# Reshaping a minibinder interface on a YjgF family protein

The starting design is a 63-residue minibinder that lays a helix and a strand against its target, a YjgF/YER057c/UK114 family protein from Microlunatus. All structures and outcomes here are computed, so read each effect on binding as a prediction rather than a measurement.

Target sequence: MTSTATKRILQPSGVPAAPYPQGLEVTGAQRLVFVSGQVGTDDEGQWLDGVQAQTREVIGRVTAVLAEADLTLDDIVKLTIYLTDPADFGGFMSVAAELMPQPQSAITALVVPFLSAPEQKVEVEAIAAG

Starting design: GYTEEEFLEEFKKMAEGFYEYFKDEPDEVEIKLTPYQDENGDYWVNVYLRIGGKVRFTNVEFQ

Predicted structure:
Amino acid sequence: MTSTATKRILQPSGVPAAPYPQGLEVTGAQRLVFVSGQVGTDDEGQWLDGVQAQTREVIGRVTAVLAEADLTLDDIVKLTIYLTDPADFGGFMSVAAELMPQPQSAITALVVPFLSAPEQKVEVEAIAAG
Amino acid sequence: GYTEEEFLEEFKKMAEGFYEYFKDEPDEVEIKLTPYQDENGDYWVNVYLRIGGKVRFTNVEFQ
Repeated sequence: MTSTATKRILQPSGVPAAPYPQGLEVTGAQRLVFVSGQVGTDDEGQWLDGVQAQTREVIGRVTAVLAEADLTLDDIVKLTIYLTDPADFGGFMSVAAELMPQPQSAITALVVPFLSAPEQKVEVEAIAAG
Repeated sequence: GYTEEEFLEEFKKMAEGFYEYFKDEPDEVEIKLTPYQDENGDYWVNVYLRIGGKVRFTNVEFQ
């Protein structure tokens, strides 16, 4: 099933050109789906080893939540990405580049001092429209 | 907040991590990491990543 929502990238005049979209307008959506922050643990609740394994699990969980609403990663309109170690950003990006389409979404990415546990390296929340 | 010295150390970690994760990538890779400080004093890195013909961008705020 495909989304009926129309997305338009917004780029304010008077703001210097940037390599990323400044905003995203959504029209015609009939549903909004809010995906709670997803984390990279195994089926027994143990943290997967390393940012790449955690990211793969996180993206899989986002995909699974969206599938419950018959949506896909292409329907995401906003991503918020948290990492705790800037050294891990490359690892996150390597997995995201493999698993996610080139996003047409608004993105917030943060390096934060900590998340829920010392082992947690990444968390992703999303908003989708369909 | 970060001092400039603290941010530059974290930026160096980010750059080293990108090298480590992409050094064996079989497709052509171009990485540009552009650090800057905004008007509020917050530190950011613009991330440009090209793998083959596909480009990804993000802007990362350091908290």

On the binder's first helix, Met14, Phe18 and Phe22 cover the target's helical surface from Pro86 to Ser94. Binder Leu49 reaches from the second strand to target Met93. The third strand runs past target Pro19 and Tyr20, and binder Glu61 and Gln63 make backbone hydrogen bonds along the target strand spanning Ala109 to Val111.

Each round alters the reference, the best design so far, and its replacements carry forward only if the variant ranks higher. Residues below belong to the binder unless identified as the target's.

## The strand pairing and its hydrophobic neighbors

Round 1 makes E10W and Q63R, and predicted binding is reduced. Trp10 keeps the contact with target Pro86 and adds target Val111. Gln63 lay along target Leu110 to Val112, but Arg63 finds no lasting partner, and Glu61 loses its backbone bond to target Ala109. A frayed strand pairing may be the cost.

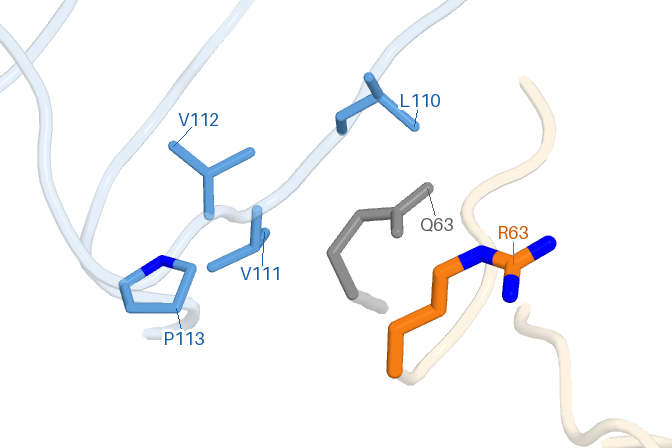
Q63R is shown by target Leu110 to Pro113, with the old side chain gray, the new one orange and target residues blue. Dashes in these pictures mark polar contacts in a single prediction; the text follows the consensus of the predictions, so the two can differ.

With F18A and F57Y, round 2 ranks lower. Phe18 covered target Phe89, Gly90 and Met93, whereas alanine only grazes the glycine. Tyr57 retains target Pro19 and Tyr20 and adds target Ala18, which apparently cannot make up for the missing ring.

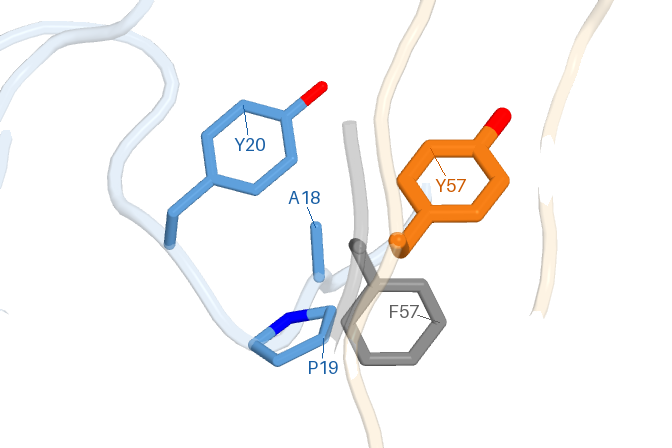
F57Y lies beside target Ala18, Pro19 and Tyr20.

Round 3 pairs E61P with F62Y, and the predicted effect is negative. Proline has no amide hydrogen to donate, and the backbone bonds from position 61 to target Ala109 and Val111 disappear. Tyr62 also draws away from target Pro86 and Val111, where phenylalanine rested. Either loss could matter.

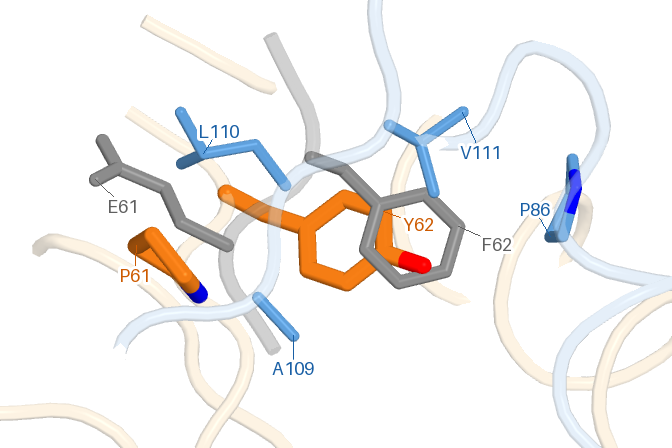
E61P and F62Y appear with target Pro86 and Ala109 to Val111.

L49E and F57A, in round 4, are predicted to destabilize the complex. Glu49 still meets target Met93, and Ala57 still meets target Pro19 and Tyr20. The partners are the same, so the penalty may come from placing a carboxylate against methionine or from covering less surface with alanine.

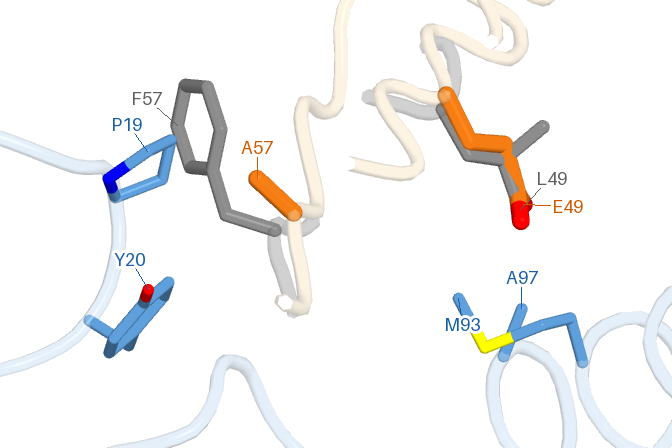
F57A and L49E are drawn with target Pro19, Tyr20, Met93 and Ala97.

Round 5 introduces E10V and L49A and ranks far lower. Val10 stays against target Pro86, but Ala49 hardly reaches target Met93. Glu61 also loses its backbone bonds to the target strand, so the damage seems to extend beyond the shortened side chain.

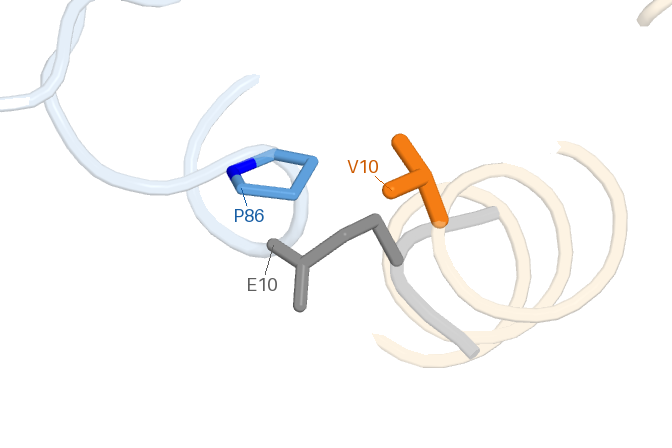
E10V sits next to target Pro86.

In round 6, L49T and Q63V leave predicted binding about unchanged, and the reference stays. Thr49 maintains contact with target Met93. Val63 gives up glutamine's packing but preserves the backbone bond to target Val111. Compared with round 1, this suggests that the backbone at position 63 matters more than the side-chain contacts.

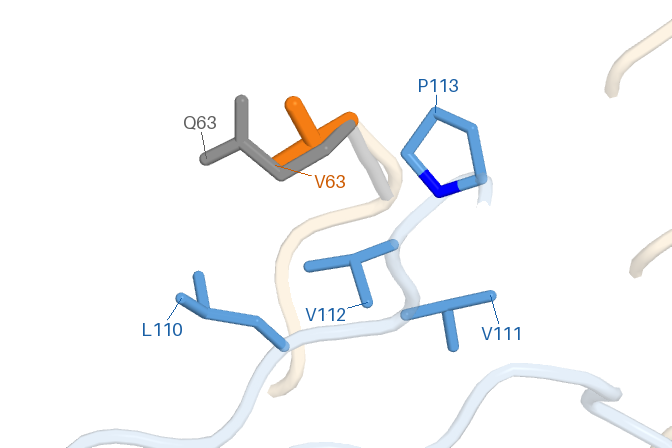
Q63V is shown along target Leu110 to Pro113.

## The helix face and adjoining strands

Round 7 combines M14Q and N46R, giving a design much less likely to bind, by the model. Met14 rested against target Pro86 and Phe89, while Asn46 only skirted target Pro19 and Tyr20. The variant cannot be placed reliably, so its contacts are unknown. A polar amide in methionine's hydrophobic site is a plausible cause.

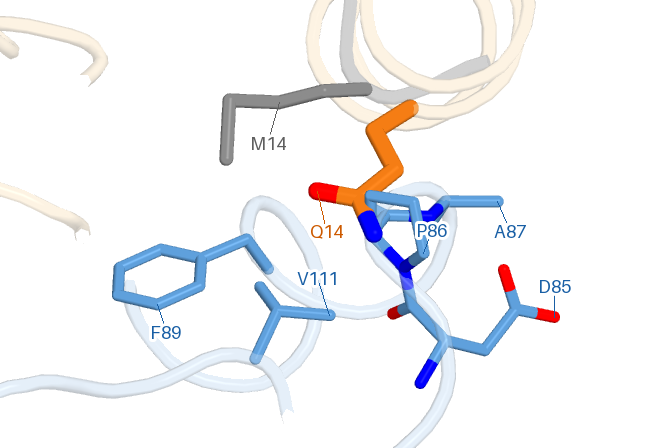
M14Q is overlaid on the reference pose near target Pro86, Phe89 and Val111.

G1K and E10N have a strongly negative predicted effect in round 8. Position 1 makes no stable target contact in either form, and Asn10 meets target Pro86 as glutamate did. Gln63 loses its backbone bond to target Val111, but the local contacts do not explain so large a drop.

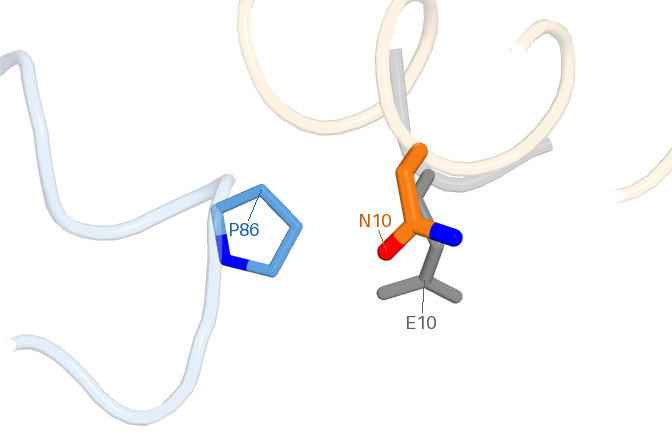
E10N appears beside target Pro86.

Round 9 makes K13R and Y21N, and predicted binding is improved. Arg13 keeps lysine's contact with target Ala87 and adds a salt bridge to target Asp85. Asn21 still lies over target Gly90 and Gly91, and it hydrogen-bonds to target Gln52, which tyrosine merely leaned against. Either polar pairing could explain the gain, which comes although Glu10 now sits near the like charge of target Asp85. Both replacements enter the reference.

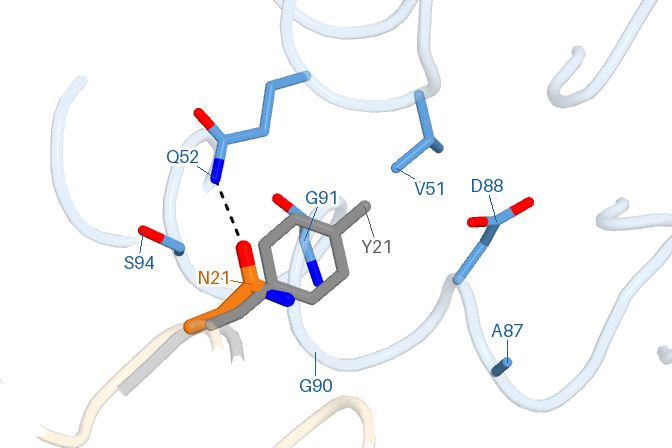
Y21N is drawn among target residues including Gln52, Gly90 and Gly91.

With G17N and F62W, round 10 ranks far below this new reference. Gly17 only brushed the target helix, whereas Asn17 hydrogen-bonds to the backbone of target Ala87, Gly90 and Gly91. Trp62 retains target Pro86 and Val111. Added contacts need not help: either larger side chain may crowd a close fit, though the contacts do not establish this.

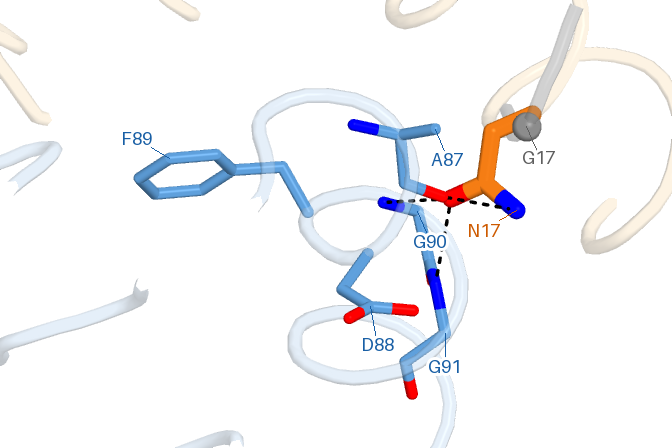
G17N faces target Ala87 to Gly91.

In round 11, M14Q and V60Q sharply reduce predicted binding. Met14 and Val60 both touched target Phe89, and without them the model finds no dependable arrangement of the complex. This echoes round 7 and suggests that the patch needs nonpolar partners, although neither round isolates M14Q.

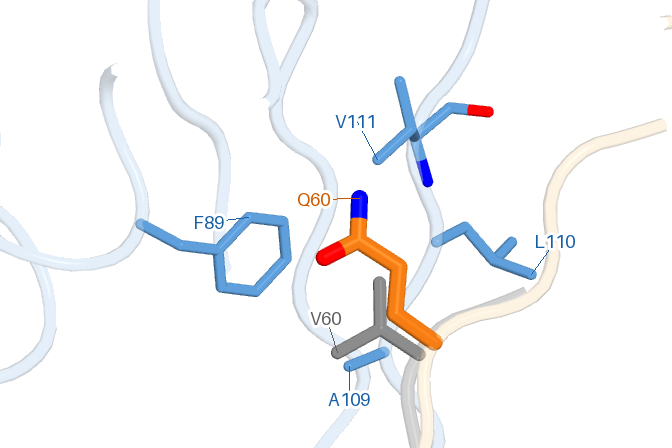
V60Q is overlaid on the reference pose by target Phe89 and Ala109 to Val111.

## Around target Met93 and the flanking surfaces

Round 12 brings L49F and V60S, which are predicted to destabilize the complex greatly. Phe49 still touches target Met93. Ser60 keeps target Phe89 but loses target Ala109, and Phe62 parts from target Val111. Serine may be too small and polar here, or the new ring may displace its neighbors.

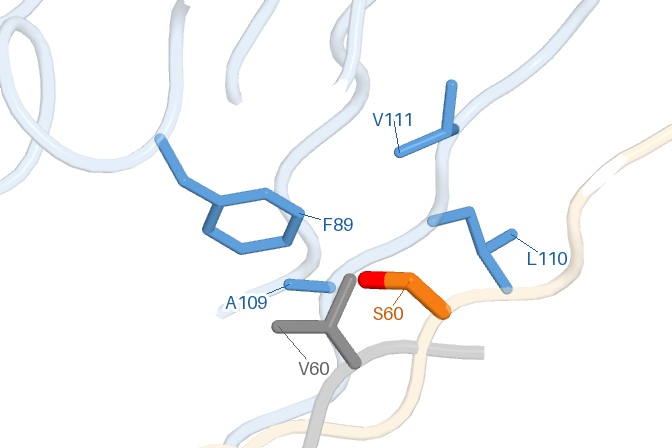
V60S is shown with target Phe89 and Ala109 to Val111.

R56W and F57P rank about level with the reference in round 13 and are not kept. Arg56 touched target Met93 and Ala97 and bonded to the backbone of target Met100. Trp56 instead rests against target Ala97, Gln102 and Pro103. Pro57 keeps target Pro19 and Tyr20 but loses target Ala18. Both replacements could be neutral, or their effects could cancel.

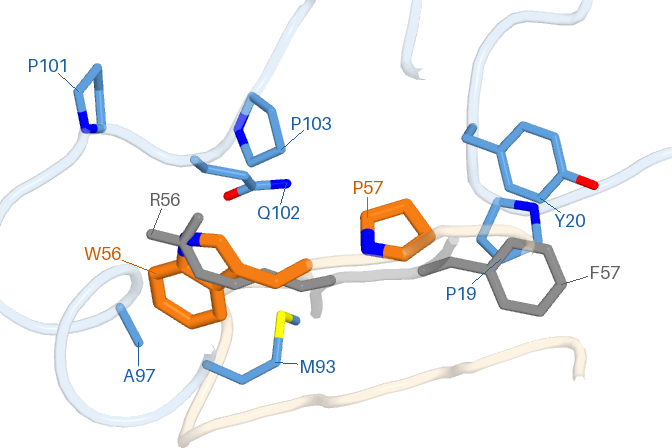
R56W and F57P appear with target Pro19, Tyr20, Met93, Ala97 and Pro101 to Pro103.

Round 14 tests L49G with E61I, and the predicted effect is strongly negative. Ile61 preserves the backbone bonds and the contact with target Leu110. Gly49, having no side chain, loses target Met93 altogether. As with alanine in round 5, a gap at position 49 is a likely contributor.

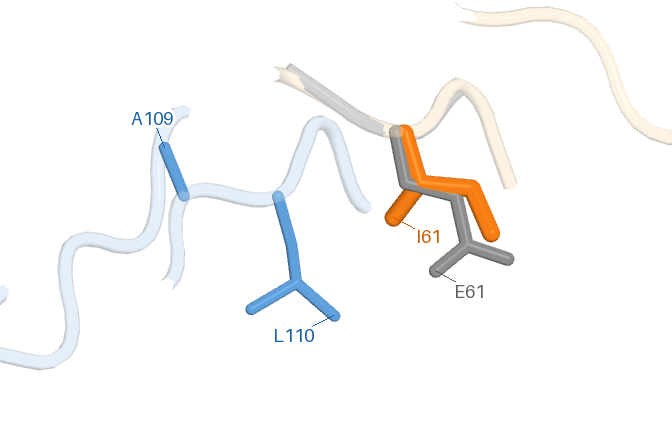
E61I lies alongside target Ala109 and Leu110.

M14L and N21D make the round 15 design much less likely to bind, by the model. Leu14 retains target Pro86 and Phe89. Asp21 keeps the bond to target Gln52 and adds one to the backbone of target Gly91, while Val55 loses its bond to target Gln102. These modest shifts explain little. Leucine's branched shape or the cost of shielding aspartate from water may be responsible.

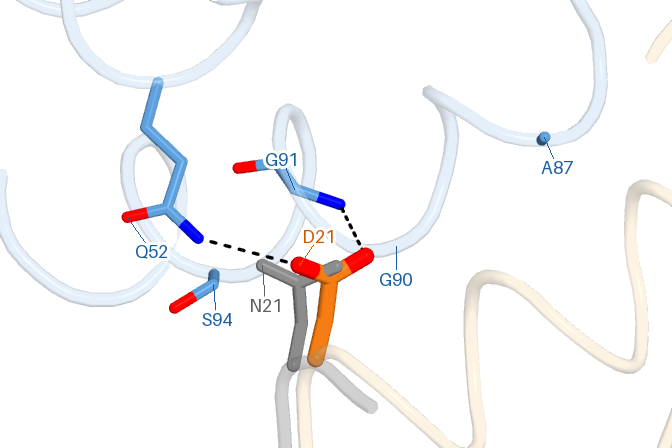
N21D is drawn with target Gln52, Ala87, Gly90, Gly91 and Ser94.

Round 16, with F18I and E61R, ranks lower. Arg61 holds the same strand contacts as glutamate. Ile18 keeps target Phe89 and Gly90 but falls short of target Met93, and Asn21 and Phe22 each lose some contact with the target helix. As in round 2, phenylalanine's reach seems to matter.

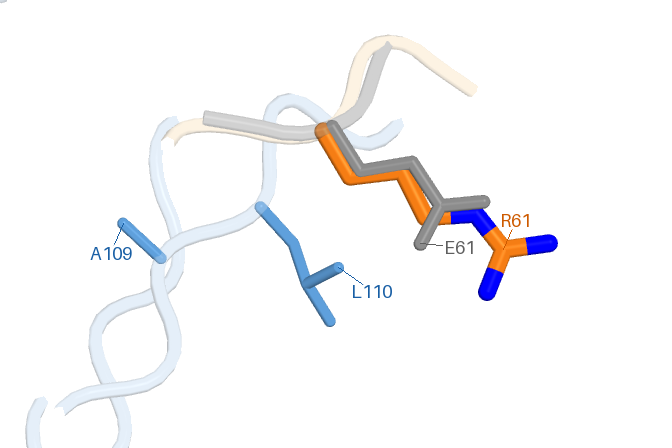
E61R appears next to target Ala109 and Leu110.

In round 17, F18Y and R56K greatly reduce predicted binding. Phe18 and Arg56 both bordered target Met93, but the variant's placement is too uncertain to assign new contacts. Tyrosine may bury an unpaired hydroxyl, or lysine may fail to reproduce arginine's bond to the backbone of target Met100.

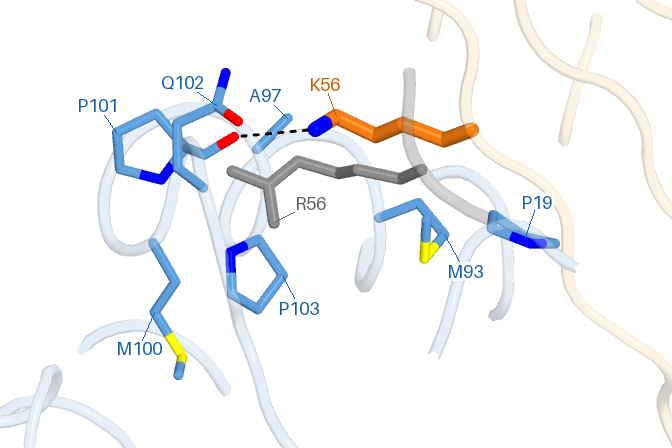
R56K is overlaid on the reference pose near target Met93, Ala97 and Met100 to Pro103.

Round 18 combines R56W with T58I and is predicted to stabilize the complex. Trp56 trades arginine's hydrogen bond for broad contact with target Met93, Ala96, Ala97, Met100 and Pro103. Thr58 scarcely met the target, whereas Ile58 fits against target Met93 and Ile107. Lys54 now bonds to the backbone of target Ala97 and Met100, so the design appears to bury more nonpolar surface while still satisfying those polar groups. Since R56W brought no net gain alongside F57P, tryptophan cannot take sole credit. Both replacements join the reference.

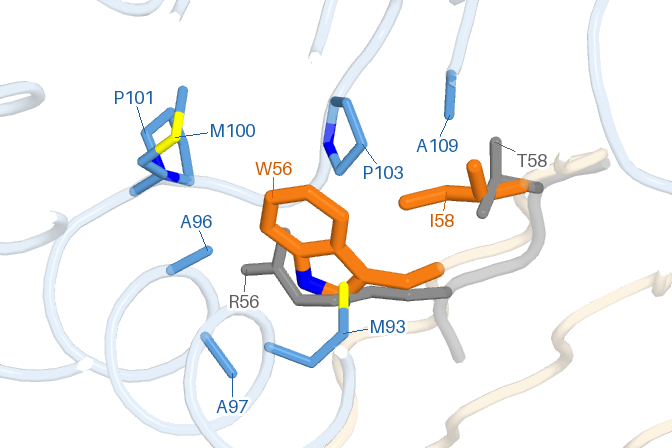
R56W and T58I are shown among target residues including Met93, Ala96, Ala97, Met100 and Pro103.

N21H and N59M have a negative predicted effect in round 19. His21 touches the same residues as asparagine but lacks the hydrogen bond to target Gln52. Met59, like Asn59, only skims target Tyr20 and Ala109. Lys54 also loses its bonds to the target backbone, so missing polar interactions may account for the decline.

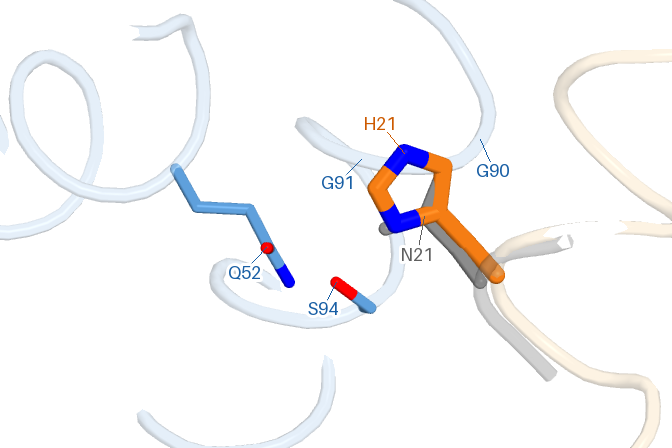
N21H is drawn beside target Gln52, Gly90, Gly91 and Ser94.

## The interface as a whole

The best design comes from round 18 and carries K13R, Y21N, R56W and T58I. It ranks far higher than the start, and its interface is predicted with confidence.

Final design: GYTEEEFLEEFKRMAEGFYENFKDEPDEVEIKLTPYQDENGDYWVNVYLRIGGKVWFINVEFQ

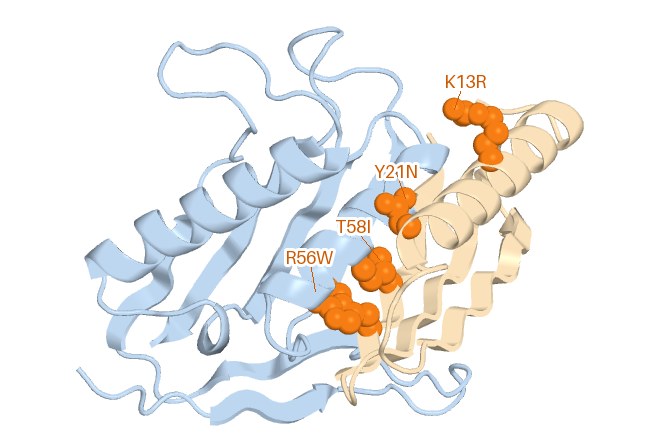
The final complex shows the target in pale blue and the binder in pale orange, with the side chains from K13R, Y21N, R56W and T58I as orange spheres.

The predictions favor a hydrophobic center over target Pro86, Phe89 and Met93, supplied by flexible Met14, aromatic Phe18, Phe22 and Phe62, and aliphatic Leu49 and Val60. A large ring at position 56, together with a branched nonpolar side chain at 58, extends that cover toward target Pro103 and Ile107. At the rim, they favor Arg13 opposite target Asp85 and a small neutral hydrogen-bonding residue, Asn21, opposite target Gln52. Positions 61 and 63 should keep their backbones paired with the target strand.

Because replacements come in pairs, the cautions are inferences. The predictions argue against polar residues at 14 and 60, alanine or glycine at 49, proline at 61, and departures from phenylalanine at 18 and 62. They also give reason to leave Glu10 and Gly17 alone, since every variant that changes either ranks lower, even when it gains contacts.